# Antibody designs against a Bacillota helix-turn-helix protein

The target is a DNA-binding helix-turn-helix protein from Bacillota: MRVWLKKIRKNAKLSTYKVAEMAGISQSYYASIETGNRGKPLNADVAKKIAEALHFDWTRFYEDEKEAG

The starting antibody Fv, numbered sequentially along each chain, is: VH: QVQLVQSGAEVKKPGASVKVSCKASGYTSTDSYAHWVRQAPGQGLEWMGTIDIPEGIINYAQKFQGRVSMTRDTSTSTVYMELSSLRYEDTAVYYCAREELYHSRSPDGDEVSISVYWGQGTLVTVSS VL: QSVLTQPASVSGSPGQSITISCTGTSSDSVRLNFVSWYQQHPGKAPKLMIYEDSKRPSGVSSRFSGSKSGNTASLTISGLQAEDEADYYCFSYLSNDDYVFGGGTKLTVL

All structures and effects on binding described here come from computation, not experiment.

Design 1. Light Y99W is predicted to be helpful. In CDR-L3, light Tyr99 only grazes the target's Tyr17, whereas tryptophan packs against it. The larger ring probably reaches aromatic surface that tyrosine leaves uncovered. This design becomes the current lead.

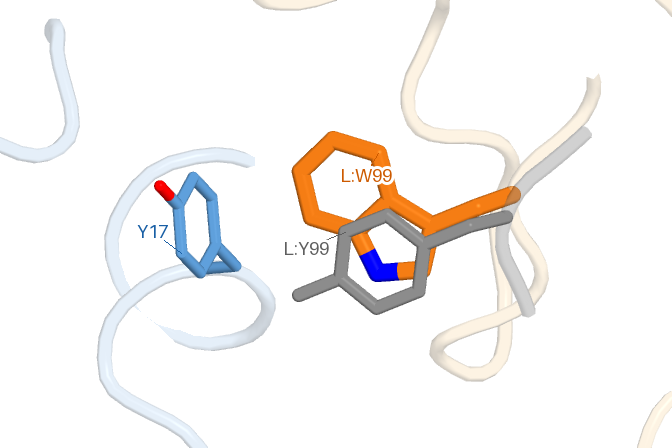
Light Y99W beside target Tyr17, with the old side chain in gray, the new one in orange and target residues in blue. Only one of the repeated predictions is pictured each time, with dashes for its possible hydrogen bonds; only those that persist from model to model count as bonds in the text.

Design 2. With heavy V112L, the modelled interface improves. Valine at this CDR-H3 position rests on the target's Ser28 and Ser32, while leucine rests on Ala31 and Ser32. Its extra reach plausibly gives it a better nonpolar partner in the alanine methyl group on this helix. The edit is carried forward.

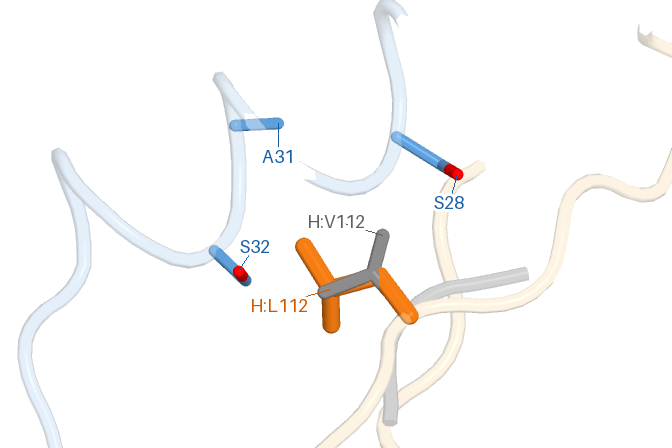
Heavy V112L with target Ser28, Ala31 and Ser32.

Design 3. Heavy L101F is inferior by the score. Heavy Leu101, in CDR-H3, lightly brushes the target's Gln27 and Ala31, and phenylalanine packs against Gln27. That closer contact does not explain the decline, though a rigid ring may fit here less easily than leucine. Leucine stays.

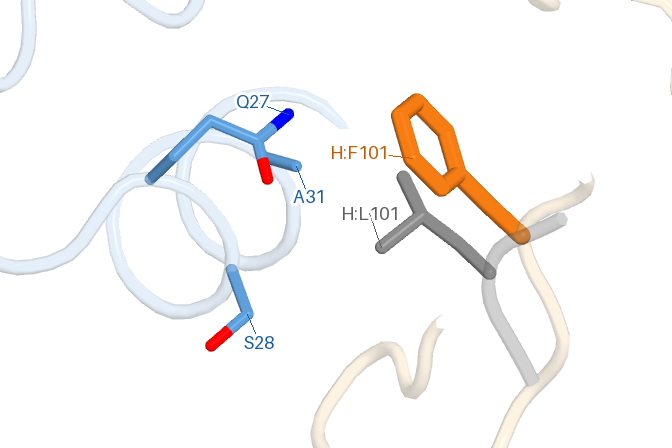
Heavy L101F with target Gln27, Ser28 and Ala31.

Design 4. Heavy E99Y is expected to hurt. Heavy Glu99, in CDR-H3, packs on and hydrogen-bonds to the target's Tyr17, but tyrosine finds no stable partner. Heavy Tyr33 trades its hydrogen bonds to target Thr16 for one to Gln27, and light Ser95 loses its bond to target Glu21. New packing of heavy Thr50 on target Tyr17 and heavy Ile57 on target Lys13 apparently fails to compensate. The current lead keeps glutamate.

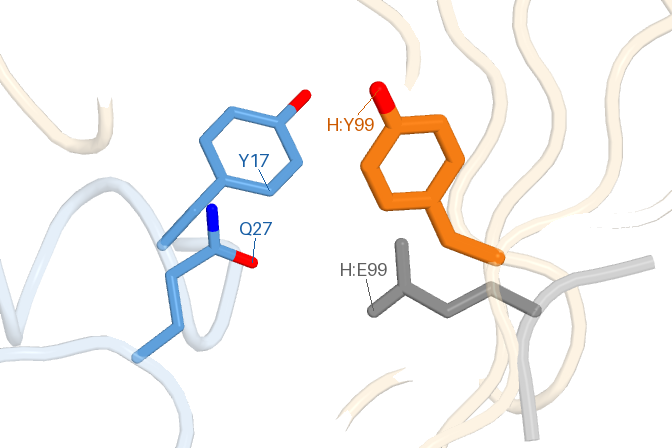
Heavy E99Y with target Tyr17 and Gln27.

Design 5. Heavy D110T is predicted to be harmless, though it brings no gain. In the current lead, this CDR-H3 aspartate only skims the target's Asn37, and threonine similarly skims Ser32 and Asn37. Such faint contact suggests that little depends on the charge. The edit is not kept.

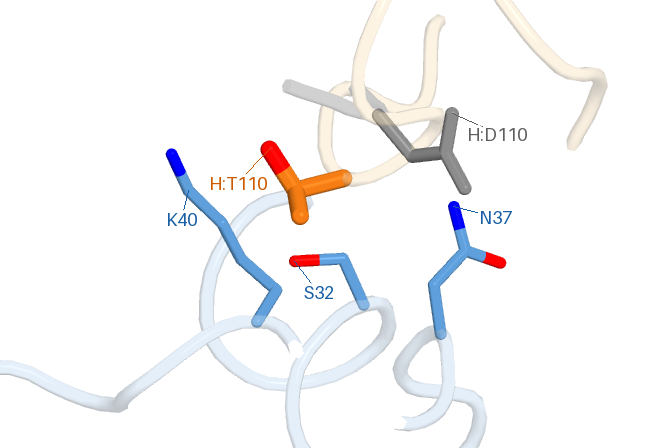
Heavy D110T with target Ser32, Asn37 and Lys40.

Design 6. Light S95D leaves the score about level. In CDR-L3, serine's hydrogen bond to the target's Glu21 gives way to a salt bridge with Lys18, and heavy Asp110 gains a backbone hydrogen bond to target Ser32. The new carboxylate also lies near the negative Glu21, so attraction and repulsion may cancel. Serine is retained.

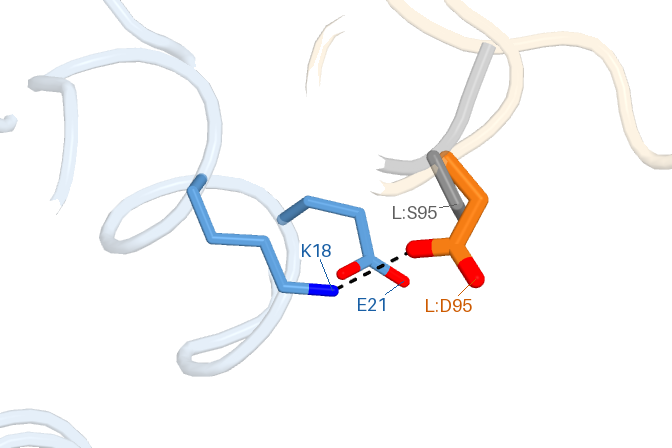
Light S95D with target Lys18 and Glu21.

Design 7. Heavy I114L is superior by the score. Isoleucine at this CDR-H3 position packs on the target's Ser28, while leucine gives that up and merely grazes Tyr17. Elsewhere, light Asn96 gains a hydrogen bond to target Lys18. The benefit may be indirect, with the differently branched side chain letting the loops settle better. This design becomes the current lead.

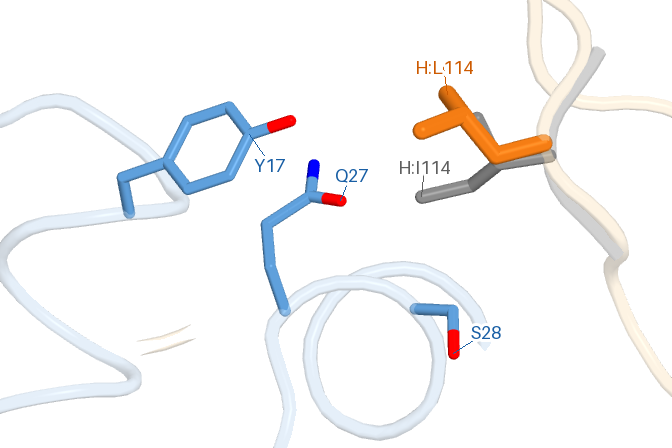
Heavy I114L with target Tyr17, Gln27 and Ser28.

Design 8. Light S95K makes no appreciable difference to the modelled interface. In the current lead, light Ser95 makes only glancing contact with the target's Lys18 and Glu21. Lysine could in principle pair with Glu21, but it just brushes that residue and forms no salt bridge. The edit is dropped.

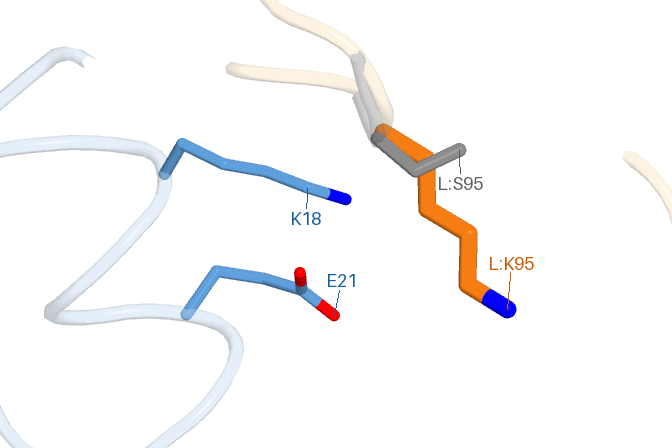
Light S95K with target Lys18 and Glu21.

Design 9. With light E52K, the modelled interface deteriorates sharply. Light Glu52, in CDR-L2, packs against the target's Ser28 and hydrogen-bonds to both its backbone and its side chain. The variant yields no reliable bound structure, so its contacts are unknown. A likely cause is that lysine reverses the charge and cannot accept hydrogen bonds as a carboxylate does. Glutamate stays.

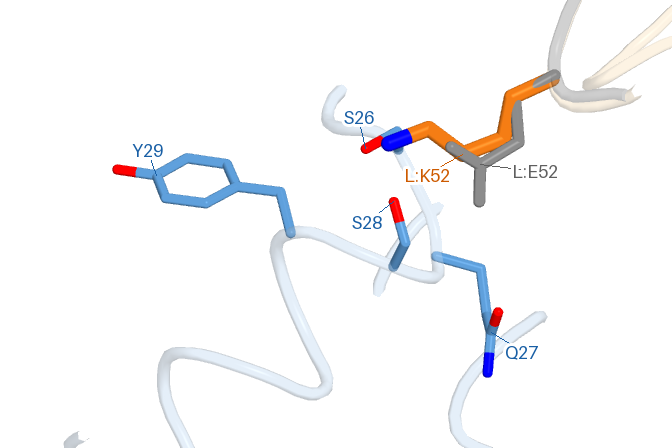
Light E52K, with the variant laid onto the earlier design's pose, beside target Ser26, Gln27, Ser28 and Tyr29.

Design 10. Heavy D110N is expected neither to help nor to hurt. Aspartate now packs against the target's Asn37, and asparagine hydrogen-bonds to it. As with threonine, removing the charge changes little, and the new bond may simply replace one to water. The current lead is unchanged.

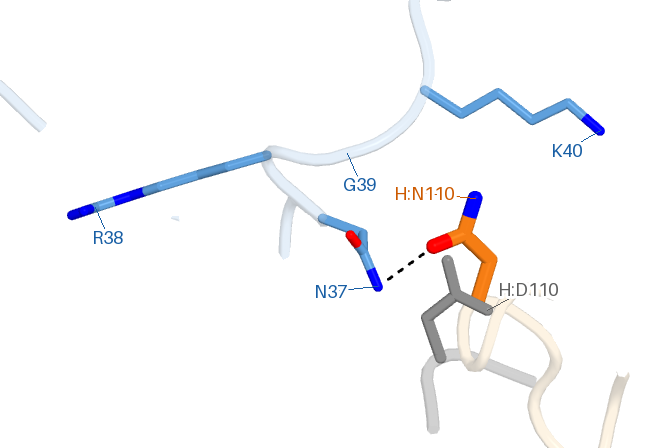
Heavy D110N with target Asn37, Arg38, Gly39 and Lys40.

Design 11. For heavy D31F, the prediction is roughly neutral. Heavy Asp31, in CDR-H1, forms salt bridges with the target's Lys6 and Lys10. Phenylalanine instead packs against target Thr16, Ala31, Glu34 and Thr35. The added burial seems to repay the lost charge pairing without exceeding it, and aspartate is kept.

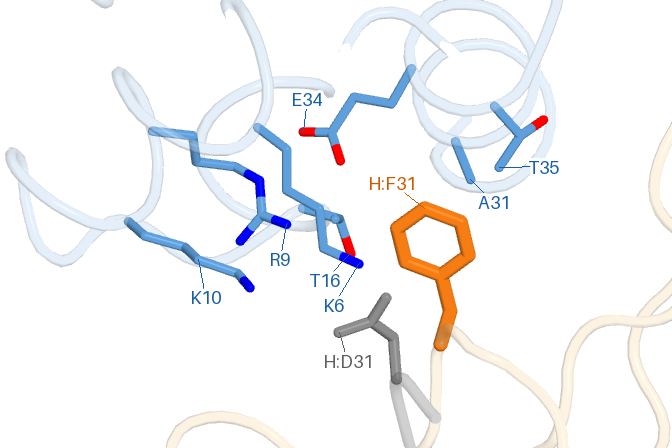
Heavy D31F with target Lys6, Arg9, Lys10, Thr16, Ala31, Glu34 and Thr35.

Design 12. Heavy E99A is predicted to be very harmful. Alanine makes no lasting target contact, so glutamate's hydrogen bond and packing with target Tyr17 disappear. Light Asn96 also loses its bond to target Lys18. Since both a larger and a smaller residue fare worse, the site probably needs glutamate's combination of reach and hydrogen-bond acceptance. The edit is discarded.

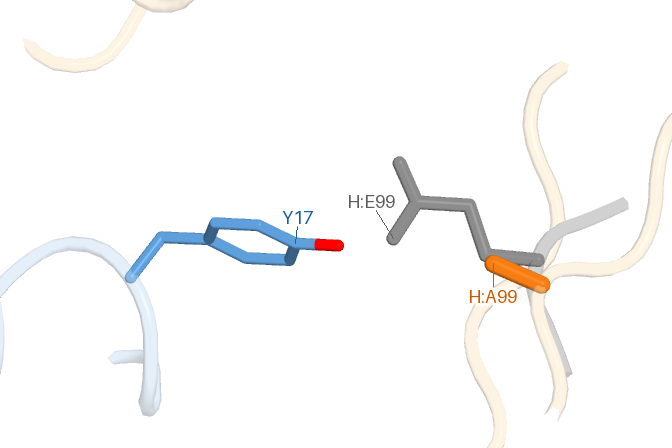
Heavy E99A with target Tyr17.

Design 13. Heavy Y33A is far inferior by the score. Heavy Tyr33, in CDR-H1, lies against the target's Ser15 and Tyr17 and hydrogen-bonds to the backbone and side chain of Thr16. Alanine holds none of these contacts. Ring and hydroxyl are removed together, so their separate contributions remain unknown. Tyrosine stays.

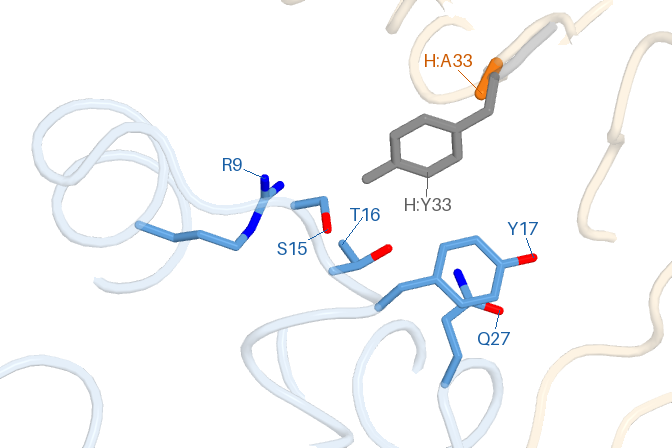
Heavy Y33A with target Arg9, Ser15, Thr16, Tyr17 and Gln27.

Design 14. Light S95N appears harmless but no better by the score. Serine sits at the fringe of the target's Lys18 and Glu21, and asparagine only skirts Lys18. With acidic, basic and neutral replacements all about level, this position seems to contribute little. Serine remains.

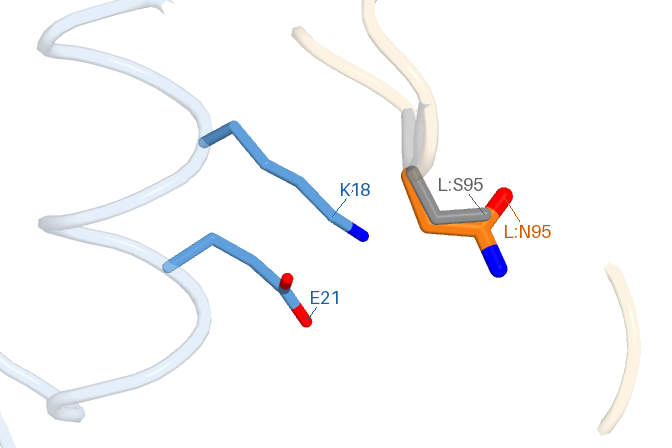
Light S95N with target Lys18 and Glu21.

Design 15. The modelled interface deteriorates with light D97Y. This CDR-L3 aspartate hydrogen-bonds to the target's Ser15, whereas tyrosine packs on Leu14 and Lys18. Light Asn96 loses its bond to target Lys18, and light Glu52 no longer packs on target Ser28. The ring may shift the light chain enough to cost more than it adds. The edit is not adopted.

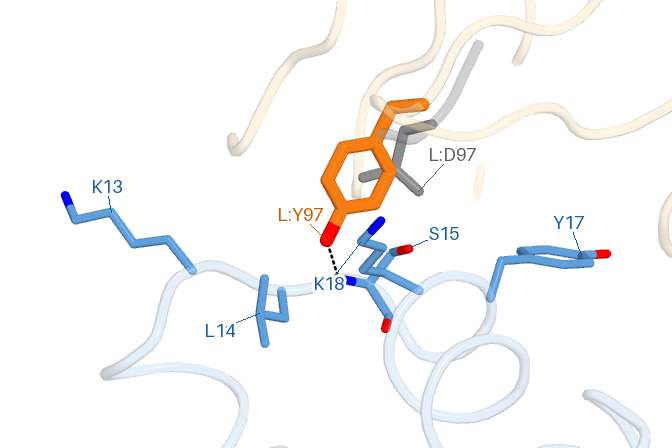
Light D97Y with target Lys13, Leu14, Ser15, Tyr17 and Lys18.

Design 16. Heavy L112V, which restores the starting residue, is expected to hurt. Packing moves from the target's Ala31 and Ser32 back to Ser28 and Ser32. This agrees with design 2 and shows that the predicted preference for leucine persists alongside heavy Leu114. The current lead stands.

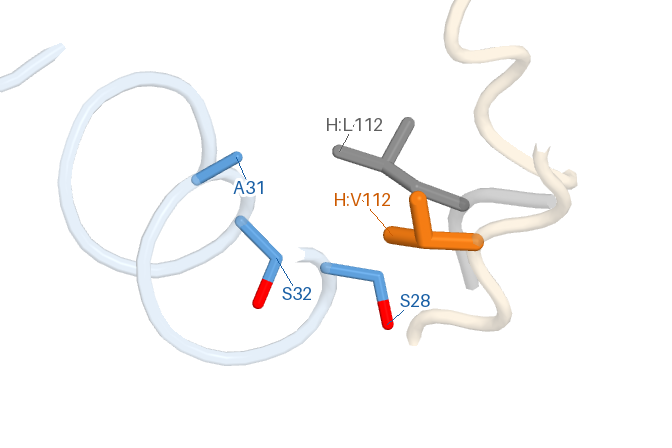
Heavy L112V with target Ser28, Ala31 and Ser32.

The best design overall is design 7, which carries light Y99W + heavy V112L + heavy I114L. It is far superior to the start by the score, and its interface is predicted with confidence.

Its sequence is: VH: QVQLVQSGAEVKKPGASVKVSCKASGYTSTDSYAHWVRQAPGQGLEWMGTIDIPEGIINYAQKFQGRVSMTRDTSTSTVYMELSSLRYEDTAVYYCAREELYHSRSPDGDELSLSVYWGQGTLVTVSS VL: QSVLTQPASVSGSPGQSITISCTGTSSDSVRLNFVSWYQQHPGKAPKLMIYEDSKRPSGVSSRFSGSKSGNTASLTISGLQAEDEADYYCFSYLSNDDWVFGGGTKLTVL

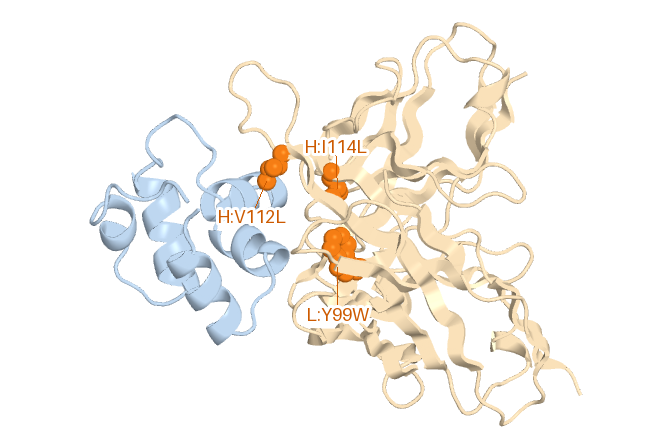
The whole final complex, with the target in pale blue, the binder in pale orange and the side chains that differ from the start as orange spheres.

The predictions favor a binder that surrounds the target's Tyr17 with aromatic rings and supplies well-placed hydrogen bonds nearby. Heavy Tyr33, heavy Glu99 and light Glu52 are the most sensitive positions tested. They supply a hydroxyl-bearing ring for target Ser15 to Tyr17, a carboxylate for Tyr17 and another for Ser28. Light Phe34 and Tyr93 also pack on target Tyr17, and heavy Glu55 pairs with target Lys10, but these positions are untested.

The predicted gains come from modest changes in hydrophobic shape: tryptophan at light 99 against target Tyr17, leucine at heavy 112 against target Ala31 and Ser32, and leucine at heavy 114, whose role is less clear. Light 95 and heavy 110 tolerate the polar alternatives tried, and heavy 31 accepts either charge pairing or aromatic packing.

The predictions disfavor trimming heavy Tyr33 or Glu99 to alanine, reversing the charge of light Glu52, and placing the tested aromatic rings at heavy 99, heavy 101 or light 97. Added bulk is favored where it improves packing while preserving the hydrogen bonds to the target's Ser15, Thr16, Tyr17 and Ser28.